The target is a DUF3291 domain-containing protein from Streptomyces.

Target sequence: MPTLGWITPNPAPPHQQVFVMASRFELKSLSDVPKFLIKSLSSWSQVKKARGAYGASLIAQPFKRVFYTLSAWEDRSTLYAYAKADPHGEAMRAMRPACRRSTFVYWEADSAQLPISWDEAKRRLDAKAREDAAPGDRAA

Starting nanobody, numbered sequentially like the target: EVQLVESGGGLVQAGESLRLSCAASGSVSSINQYGWYRQPPGKQREGVAAINDDDLTAYAESVKGRFAISKANAKNTVYLQMNSLRPEDTAVYYCKVLFGNKAYWGQGTQVTVSS

Structure prediction before any mutation:
């Protein structure tokens, strides 16, 4: 179950391709968790009002120092505009030194497939993490 | 658990109007979005209209200006006012509700528009 359930800041038009992003952050220390949580709430308030945001959800596992995000957007440029704007932009800069590992995946989906399931998002994140961790497979 | 009951479908002549309703029952207190989809004969299901909890709406181009989506939060009910109906609007109409992290679908109601 997600910690913050799926919201729809804007309804996606029918038959539209939407740009989906999922992420997983692993923090170095439990002492970083309270600050990450506070920054996550600020970013959550920001996404509720974000132009071109079609959906968002968040999983927080504070005792494991792991956080997941999931969001759907009109296109790549609307996601990047959100990500660069404060408070999210400041939060990412502040929390980067606290992260042991960060995994990001992106894909397209039809608007009829919203909400994006956490099972699908986690499968894609797990596959990306394995790809990033596989030595020798990067010879090409 | 959430259950959806659609009503208001039927047989009408081109140019007439119909109003569809879909009531959500069960433990529902904050529905994220309502939507209407339709499946024309022999075709894939397609989106028609959507409305979120802030009353922002989206419509398919083929229905803009003719169809209007609305909701009554106290009744957990979504409506689709369909004006100036055309034979190509003939389809089974389904409501969709986003609640929690799931989409719930109605069983559908038939709308048939004769020329």
């Amino acid at each position: 179950m997600p910690t913050l359930g799926w919201i729809t800041p804007n309804p996606a038009p029918p038959h539209q391709q939407v740009f989906v992003m999922a992420s997983r952050f692993e923090l170095k220390s439990l002492s970083d968790v309270p600050k990450f949580l506070i920054k996550s709430l600020s970013s959550w308030s920001q996404v509720k009002k974000a132009r071109g945001a079609y959906g968002a959800s968040l999983i927080a596992q504070p005792f494991k120092r792991v956080f997941y995000t999931l969001s759907a957007w009109e296109d790549r440029s609307t996601l990047y505009a959100y990500a660069k704007a404060d408070p999210h932009g400041e939060a990412m800069r502040a929390m980067r030194p606290a992260c042991r590992r960060s995994t990001f995946v992106y894909w397209e989906a039809d608007s009829a497939q919203l909400p994006i399931s956490w099972d699908e998002a986690k499968r894609r994140l797990d596959a990306k993490a394995r790809e990033d961790a596989a030595p020798g497979d990067r010879a090409a | 658990e959430v259950q959806l009951v659609e009503s208001g479908g039927g047989l009408v002549q081109a140019g007439e109007s119909l109003r569809l309703s879909c009531a959500a029952s069960g433990s529902v207190s904050s529905i994220n979005q309502y939507g209407w989809y339709r499946q024309p004969p022999g075709k894939q299901r397609e989106g028609v209209a959507a409305i979120n909890d802030d009353d922002l709406t989206a419509y398919a181009e083929s229905v803009k200006g003719r169809f209007a989506i609305s909701k009554a939060n106290a009744k957990n009910t979504v409506y689709l006012q369909m004006n100036s109906l055309r034979p190509e609007d003939t389809a089974v109409y389904y409501c969709k509700v986003l609640f929690g992290n799931k989409a719930y679908w109605g069983q559908g109601t038939q709308v048939t528009v004769s020329s």

All structures and binding effects described here, however plausible, are computed predictions rather than measurements.

## Mutant 1: Y59F and A103Y

The nanobody's Y59, in CDR2, grazed target P14, and its A103, in CDR3, grazed target P115. Together, Y59F and A103Y likely disfavored complex formation severely compared with the starting design, the first parent sequence. No reliable binding pose emerged. Such light contacts explained little, and neither substitution could be blamed individually.

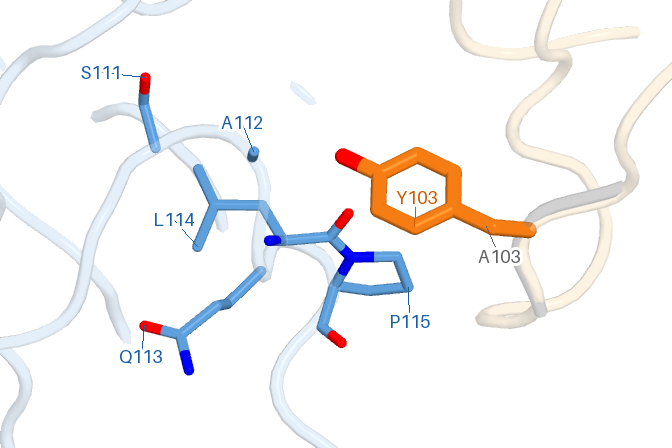
A103Y is overlaid on the parent's pose near target S111 to P115, with the old side chain gray, the new one orange and target residues blue. In every panel, a dashed line is a polar contact in that particular model; the text goes by what most predictions agree on, which may be fewer bonds.

## Mutant 2: Q33E

In CDR1, Q33 rested against target P11. The predicted effect of Q33E was that binding got much weaker, and the model could not place the nanobody with confidence. Glutamate is nearly the same shape as glutamine, so the cause may have been its negative charge beside a nonpolar proline, or the loss of the amide's hydrogen bond donor.

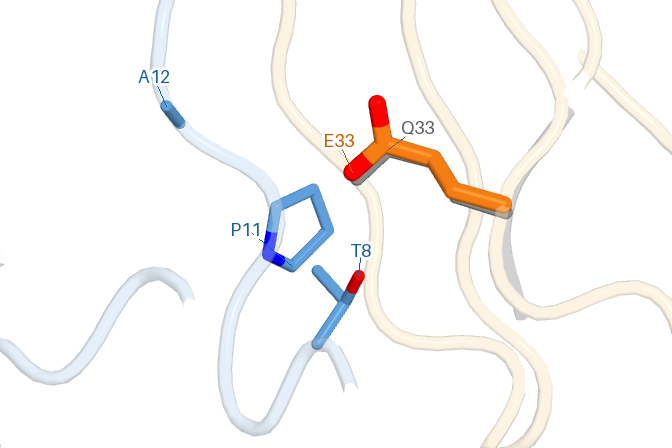
Q33E is shown with target T8, P11 and A12.

## Mutant 3: N32A

The neighboring CDR1 residue, N32, formed a hydrogen bond with the backbone of target W6. N32A, compared with the parent sequence, was predicted to enhance affinity for the target, and the mutant became the new parent.

A32 nestled against target W6 and I7, while the nanobody's Q33 lost its contact with target P11. A small nonpolar group apparently suited these two hydrophobic residues better than an amide, even at the price of a hydrogen bond.

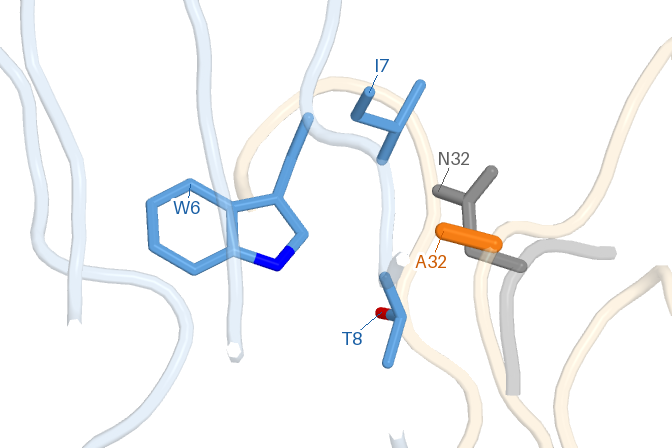
N32A is shown with target W6, I7 and T8.

## Mutant 4: Q33V

In the new parent, Q33 lay against target T8. Q33V likely disfavored complex formation strongly, and it yielded no dependable pose. Valine is short, branched and unable to hydrogen bond through its side chain. Taken with the glutamate result, this suggested that the position needed both glutamine's reach and its neutral amide.

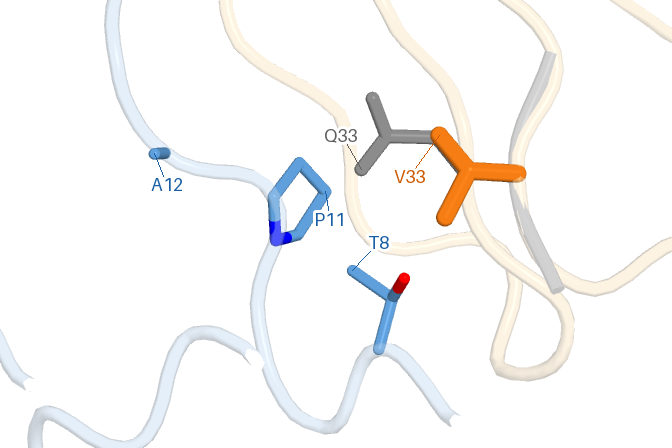
Q33V is overlaid on the parent's pose beside target T8, P11 and A12.

## Mutant 5: A50R and L56S

Two CDR2 residues flanked target P11, with A50 just brushing it and L56 packing against it. The predicted effect of A50R with L56S was much weaker binding, with no convincing complex. Arginine may have crowded the proline, or serine may have stripped away its nonpolar cover, but the paired change could not separate these possibilities.

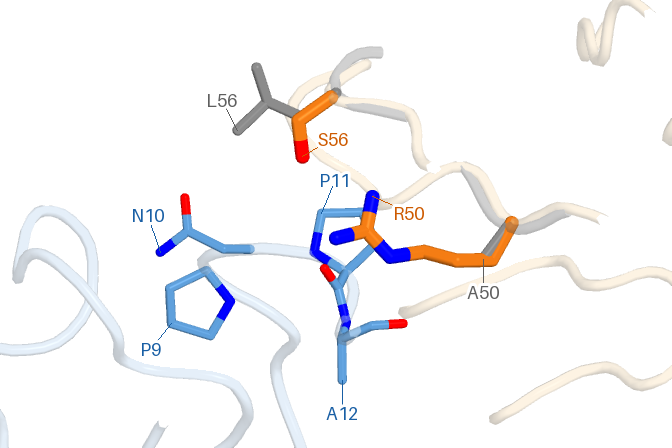
A50R and L56S are overlaid on the parent's pose near target P9, N10, P11 and A12.

## Mutant 6: N52H

N52, in CDR2, hydrogen bonded to the backbone of target T8 and P9 and sat against T8 and P11. Relative to the parent sequence, N52H was predicted to reduce affinity sharply, and its placement on the target was uncertain. Histidine can also form hydrogen bonds, but its bulkier ring probably could not present them where the compact amide did.

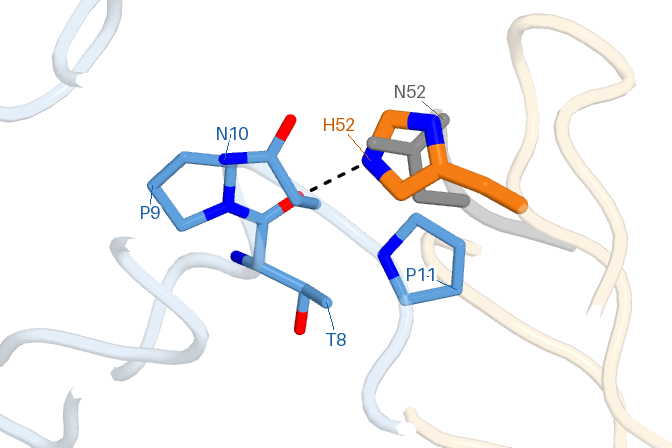
N52H is shown with target T8, P9, N10 and P11.

## Mutant 7: L98D and N101F

In CDR3, L98 leaned on target P115. N101 touched target P2, G5, W6 and W118, and hydrogen bonded to both the W6 backbone and the strand residue S57. L98D with N101F likely disfavored complex formation heavily, leaving no trustworthy pose. Either could have been responsible, since aspartate put a charge into a nonpolar contact and phenylalanine could not supply asparagine's hydrogen bonds.

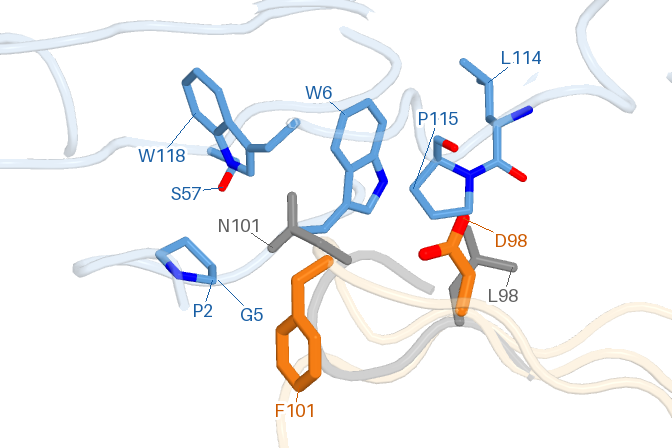
L98D and N101F are overlaid on the parent's pose among target P2, G5, W6, S57, L114, P115 and W118.

## Mutant 8: Y59K and K102T

Y59 made only glancing contact with target P14, as did CDR3's K102 with target P115. The expected effect of Y59K with K102T was that binding got stronger, and both substitutions were carried forward.

The new side chains stayed just as peripheral, but a backbone-to-backbone hydrogen bond appeared between nanobody G100 and target W6. CDR3 may have settled differently, although the contacts did not reveal which substitution helped.

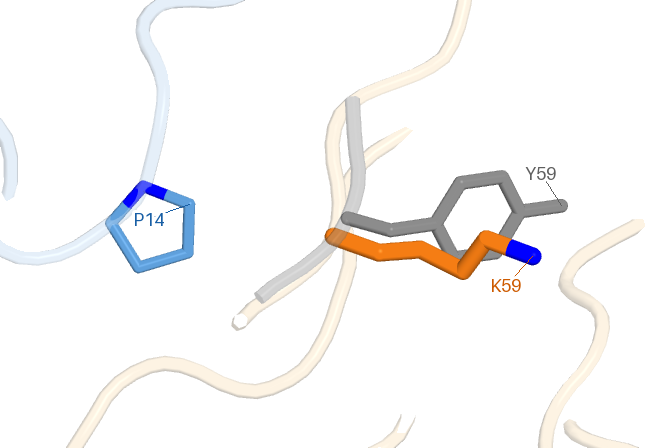
Y59K is shown with target P14.

## Mutant 9: L98F

L98 now packed against target L114 and P115. L98F, compared with the parent sequence, was predicted to enhance affinity, making this mutant the next parent.

F98 kept both contacts and also reached target W6. Elsewhere, nanobody Q33 gained a hydrogen bond to target T8, while the bond between nanobody G100 and target W6 disappeared. The larger aromatic side chain probably filled this hydrophobic patch more completely, bridging two loops that lie far apart in the target's sequence.

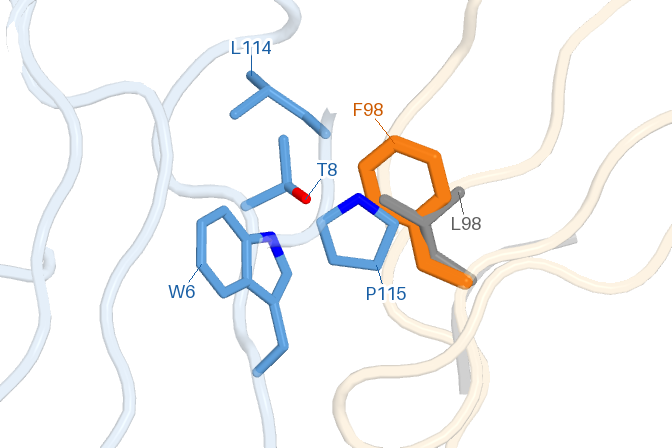
L98F is shown with target W6, T8, L114 and P115.

## Mutant 10: K96Y and G100P

K96, at the base of CDR3, hydrogen bonded to the backbone of target A112 and L114, while G100 only skimmed target W6. K96Y with G100P likely disfavored complex formation by a wide margin, and no credible pose was found. Tyrosine removed an amine well suited to backbone carbonyls, and proline restricted a flexible loop position. Either or both may have mattered.

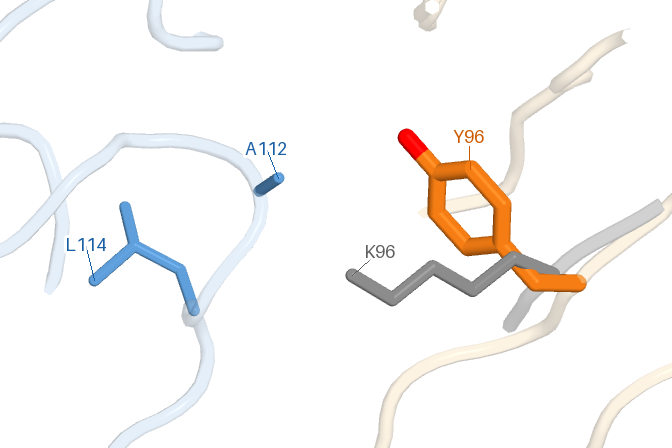
K96Y is overlaid on the parent's pose beside target A112 and L114.

## Mutant 11: A58S

A58, in CDR2, sat against target P11. The computed effect of A58S was that binding got neither appreciably stronger nor weaker, so the parent sequence was kept.

S58 preserved that contact and added a hydrogen bond to the backbone of target A12, and nanobody Q33 again touched target P11. The new bond may only have repaid the cost of pulling a hydroxyl out of water.

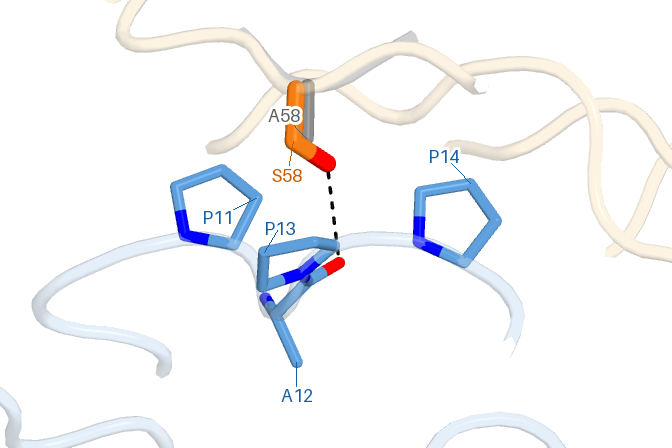
A58S is shown with target P11, A12, P13 and P14.

## Mutant 12: N52Q and T102F

N52 still held the backbone of target T8 and P9 and packed against T8 and P11, whereas T102 hardly reached target P115. Against the parent sequence, N52Q with T102F was predicted to reduce affinity greatly, and the complex could not be modelled reliably. The longer amide seemed the more obvious suspect, though this mutant alone could not rule out the added aromatic ring.

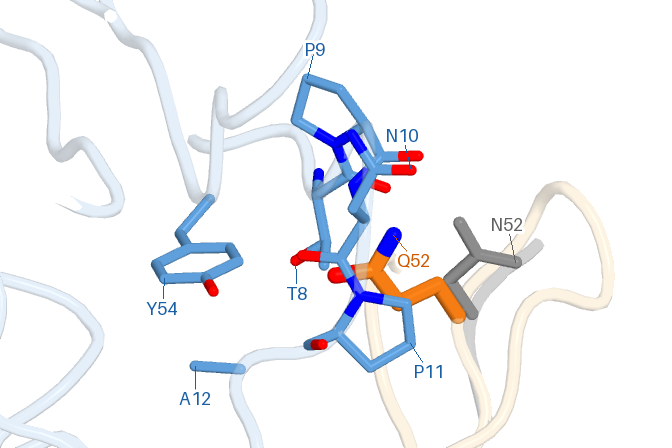
N52Q is overlaid on the parent's pose near target T8 to A12 and Y54.

## Mutant 13: K96V

This substitution changed K96 alone, the residue bonded to the backbone of target A112 and L114. K96V likely disfavored complex formation severely, with no well-defined pose. Valine, like the tyrosine tried earlier, lacks lysine's flexible, charged tip. That tip probably mattered because A112 lies at the end of a target helix, where free carbonyls welcome a positive hydrogen bond donor.

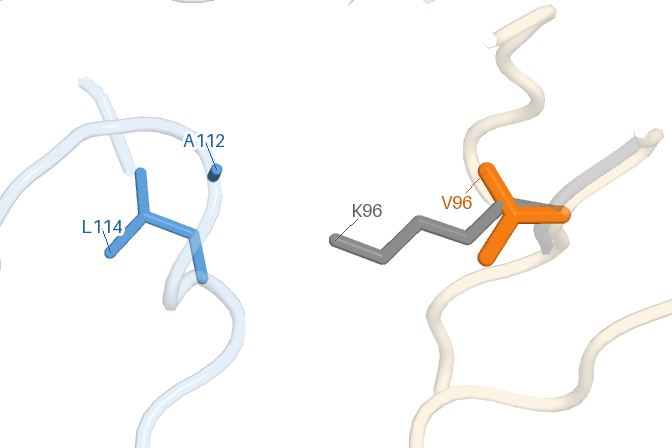
K96V is overlaid on the parent's pose beside target A112 and L114.

## Mutant 14: N52Q

Here N52, with its hydrogen bonds to the backbone of target T8 and P9, was the only residue replaced. The predicted effect of N52Q was far weaker binding, and again the pose was unresolved. This substitution was therefore enough to account for mutant 12, leaving the effect of T102F unknown. Glutamine adds just one methylene, so, together with the histidine result, it pointed to a tight geometric fit around asparagine.

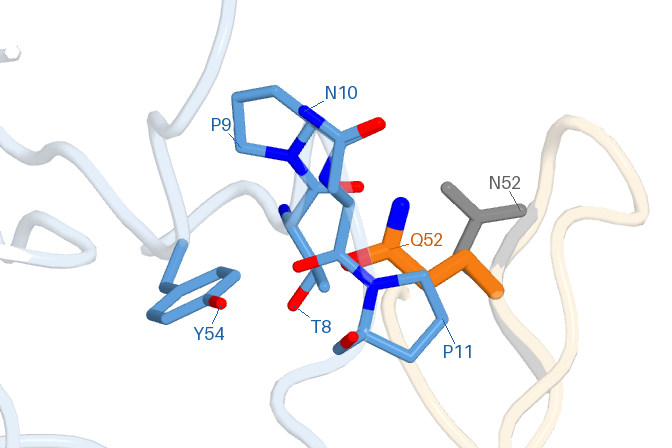
N52Q is overlaid on the parent's pose near target T8 to P11 and Y54.

## Mutant 15: N101Y and T102W

N101 now hydrogen bonded to target S57 and the backbone of target W6 and I116, while resting against W6 and W118. T102 remained at the fringe of target P115. N101Y with T102W was predicted to reduce affinity drastically relative to the parent sequence, and it gave no believable complex. Two large rings may have overfilled the site or broken the hydrogen bond network, but their effects could not be told apart.

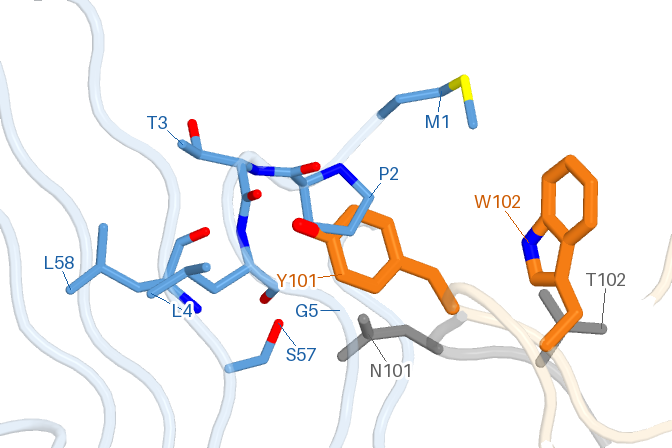
N101Y and T102W are overlaid on the parent's pose near target M1 to G5, S57 and L58.

## Mutant 16: L56Y and N101E

L56 covered target P11, and N101 retained its bonds to target W6, S57 and I116. L56Y with N101E likely disfavored complex formation strongly, and the nanobody found no secure position. Like the phenylalanine and tyrosine tried at 101, glutamate is larger than asparagine and lacks its amide. That could explain all three results, though each mutant carried a second substitution, here a bulkier residue facing the target's proline.

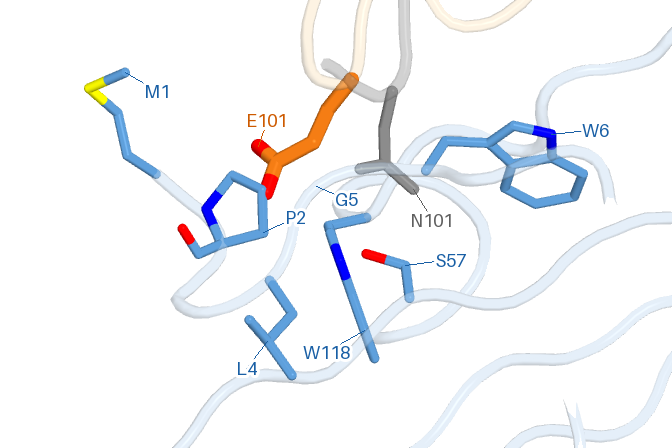
N101E is overlaid on the parent's pose among target M1, P2, L4, G5, W6, S57 and W118.

## The final design and the target's preferences

The best design was mutant 9, which carried N32A, Y59K, L98F and K102T. It was predicted to bind far better than the starting nanobody, and its interface was modelled with confidence.

Final sequence: EVQLVESGGGLVQAGESLRLSCAASGSVSSIAQYGWYRQPPGKQREGVAAINDDDLTAKAESVKGRFAISKANAKNTVYLQMNSLRPEDTAVYYCKVFFGNTAYWGQGTQVTVSS

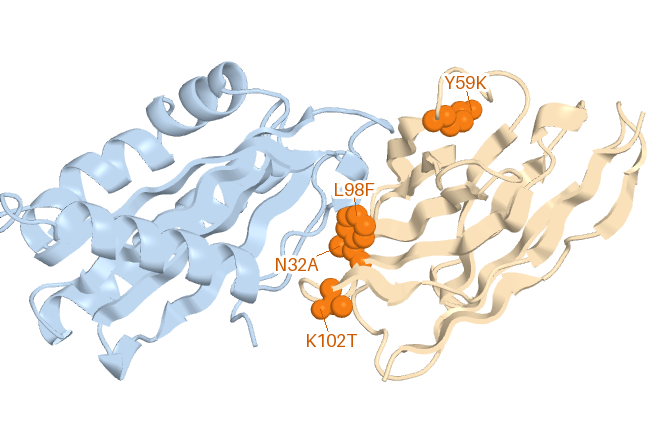
The whole final complex is shown with the target pale blue, the nanobody pale orange and the side chains that differ from the start as orange spheres.

The predictions favored a binder that gripped two mostly looped stretches of the target, W6 to P14 and A112 to W118, with precisely sized polar side chains. Nanobody N52 bonded to the backbone of target T8 and P9, K96 to that of target A112 and L114, and Q33 to target T8. Single substitutions at all three positions fared badly. N101, which linked target W6, S57 and I116, also looked worth keeping, although it was never changed alone.

Around these anchors, the models favored nonpolar packing: alanine at nanobody position 32 against target W6 and I7, and phenylalanine at 98 across target W6, L114 and P115. Nanobody L56 and A58 covered target P11, with serine tolerated at 58, and framework residue A60 met target P14. Lysine at 59 and threonine at 102 helped as a pair despite making little direct contact.

The predictions argued against enlarging N52, replacing K96 with a hydrophobic residue, or swapping Q33 for an acidic or short branched one. They also suggested caution with bulky or acidic residues at 101, and gave no reason to value an extra hydrogen bond for its own sake.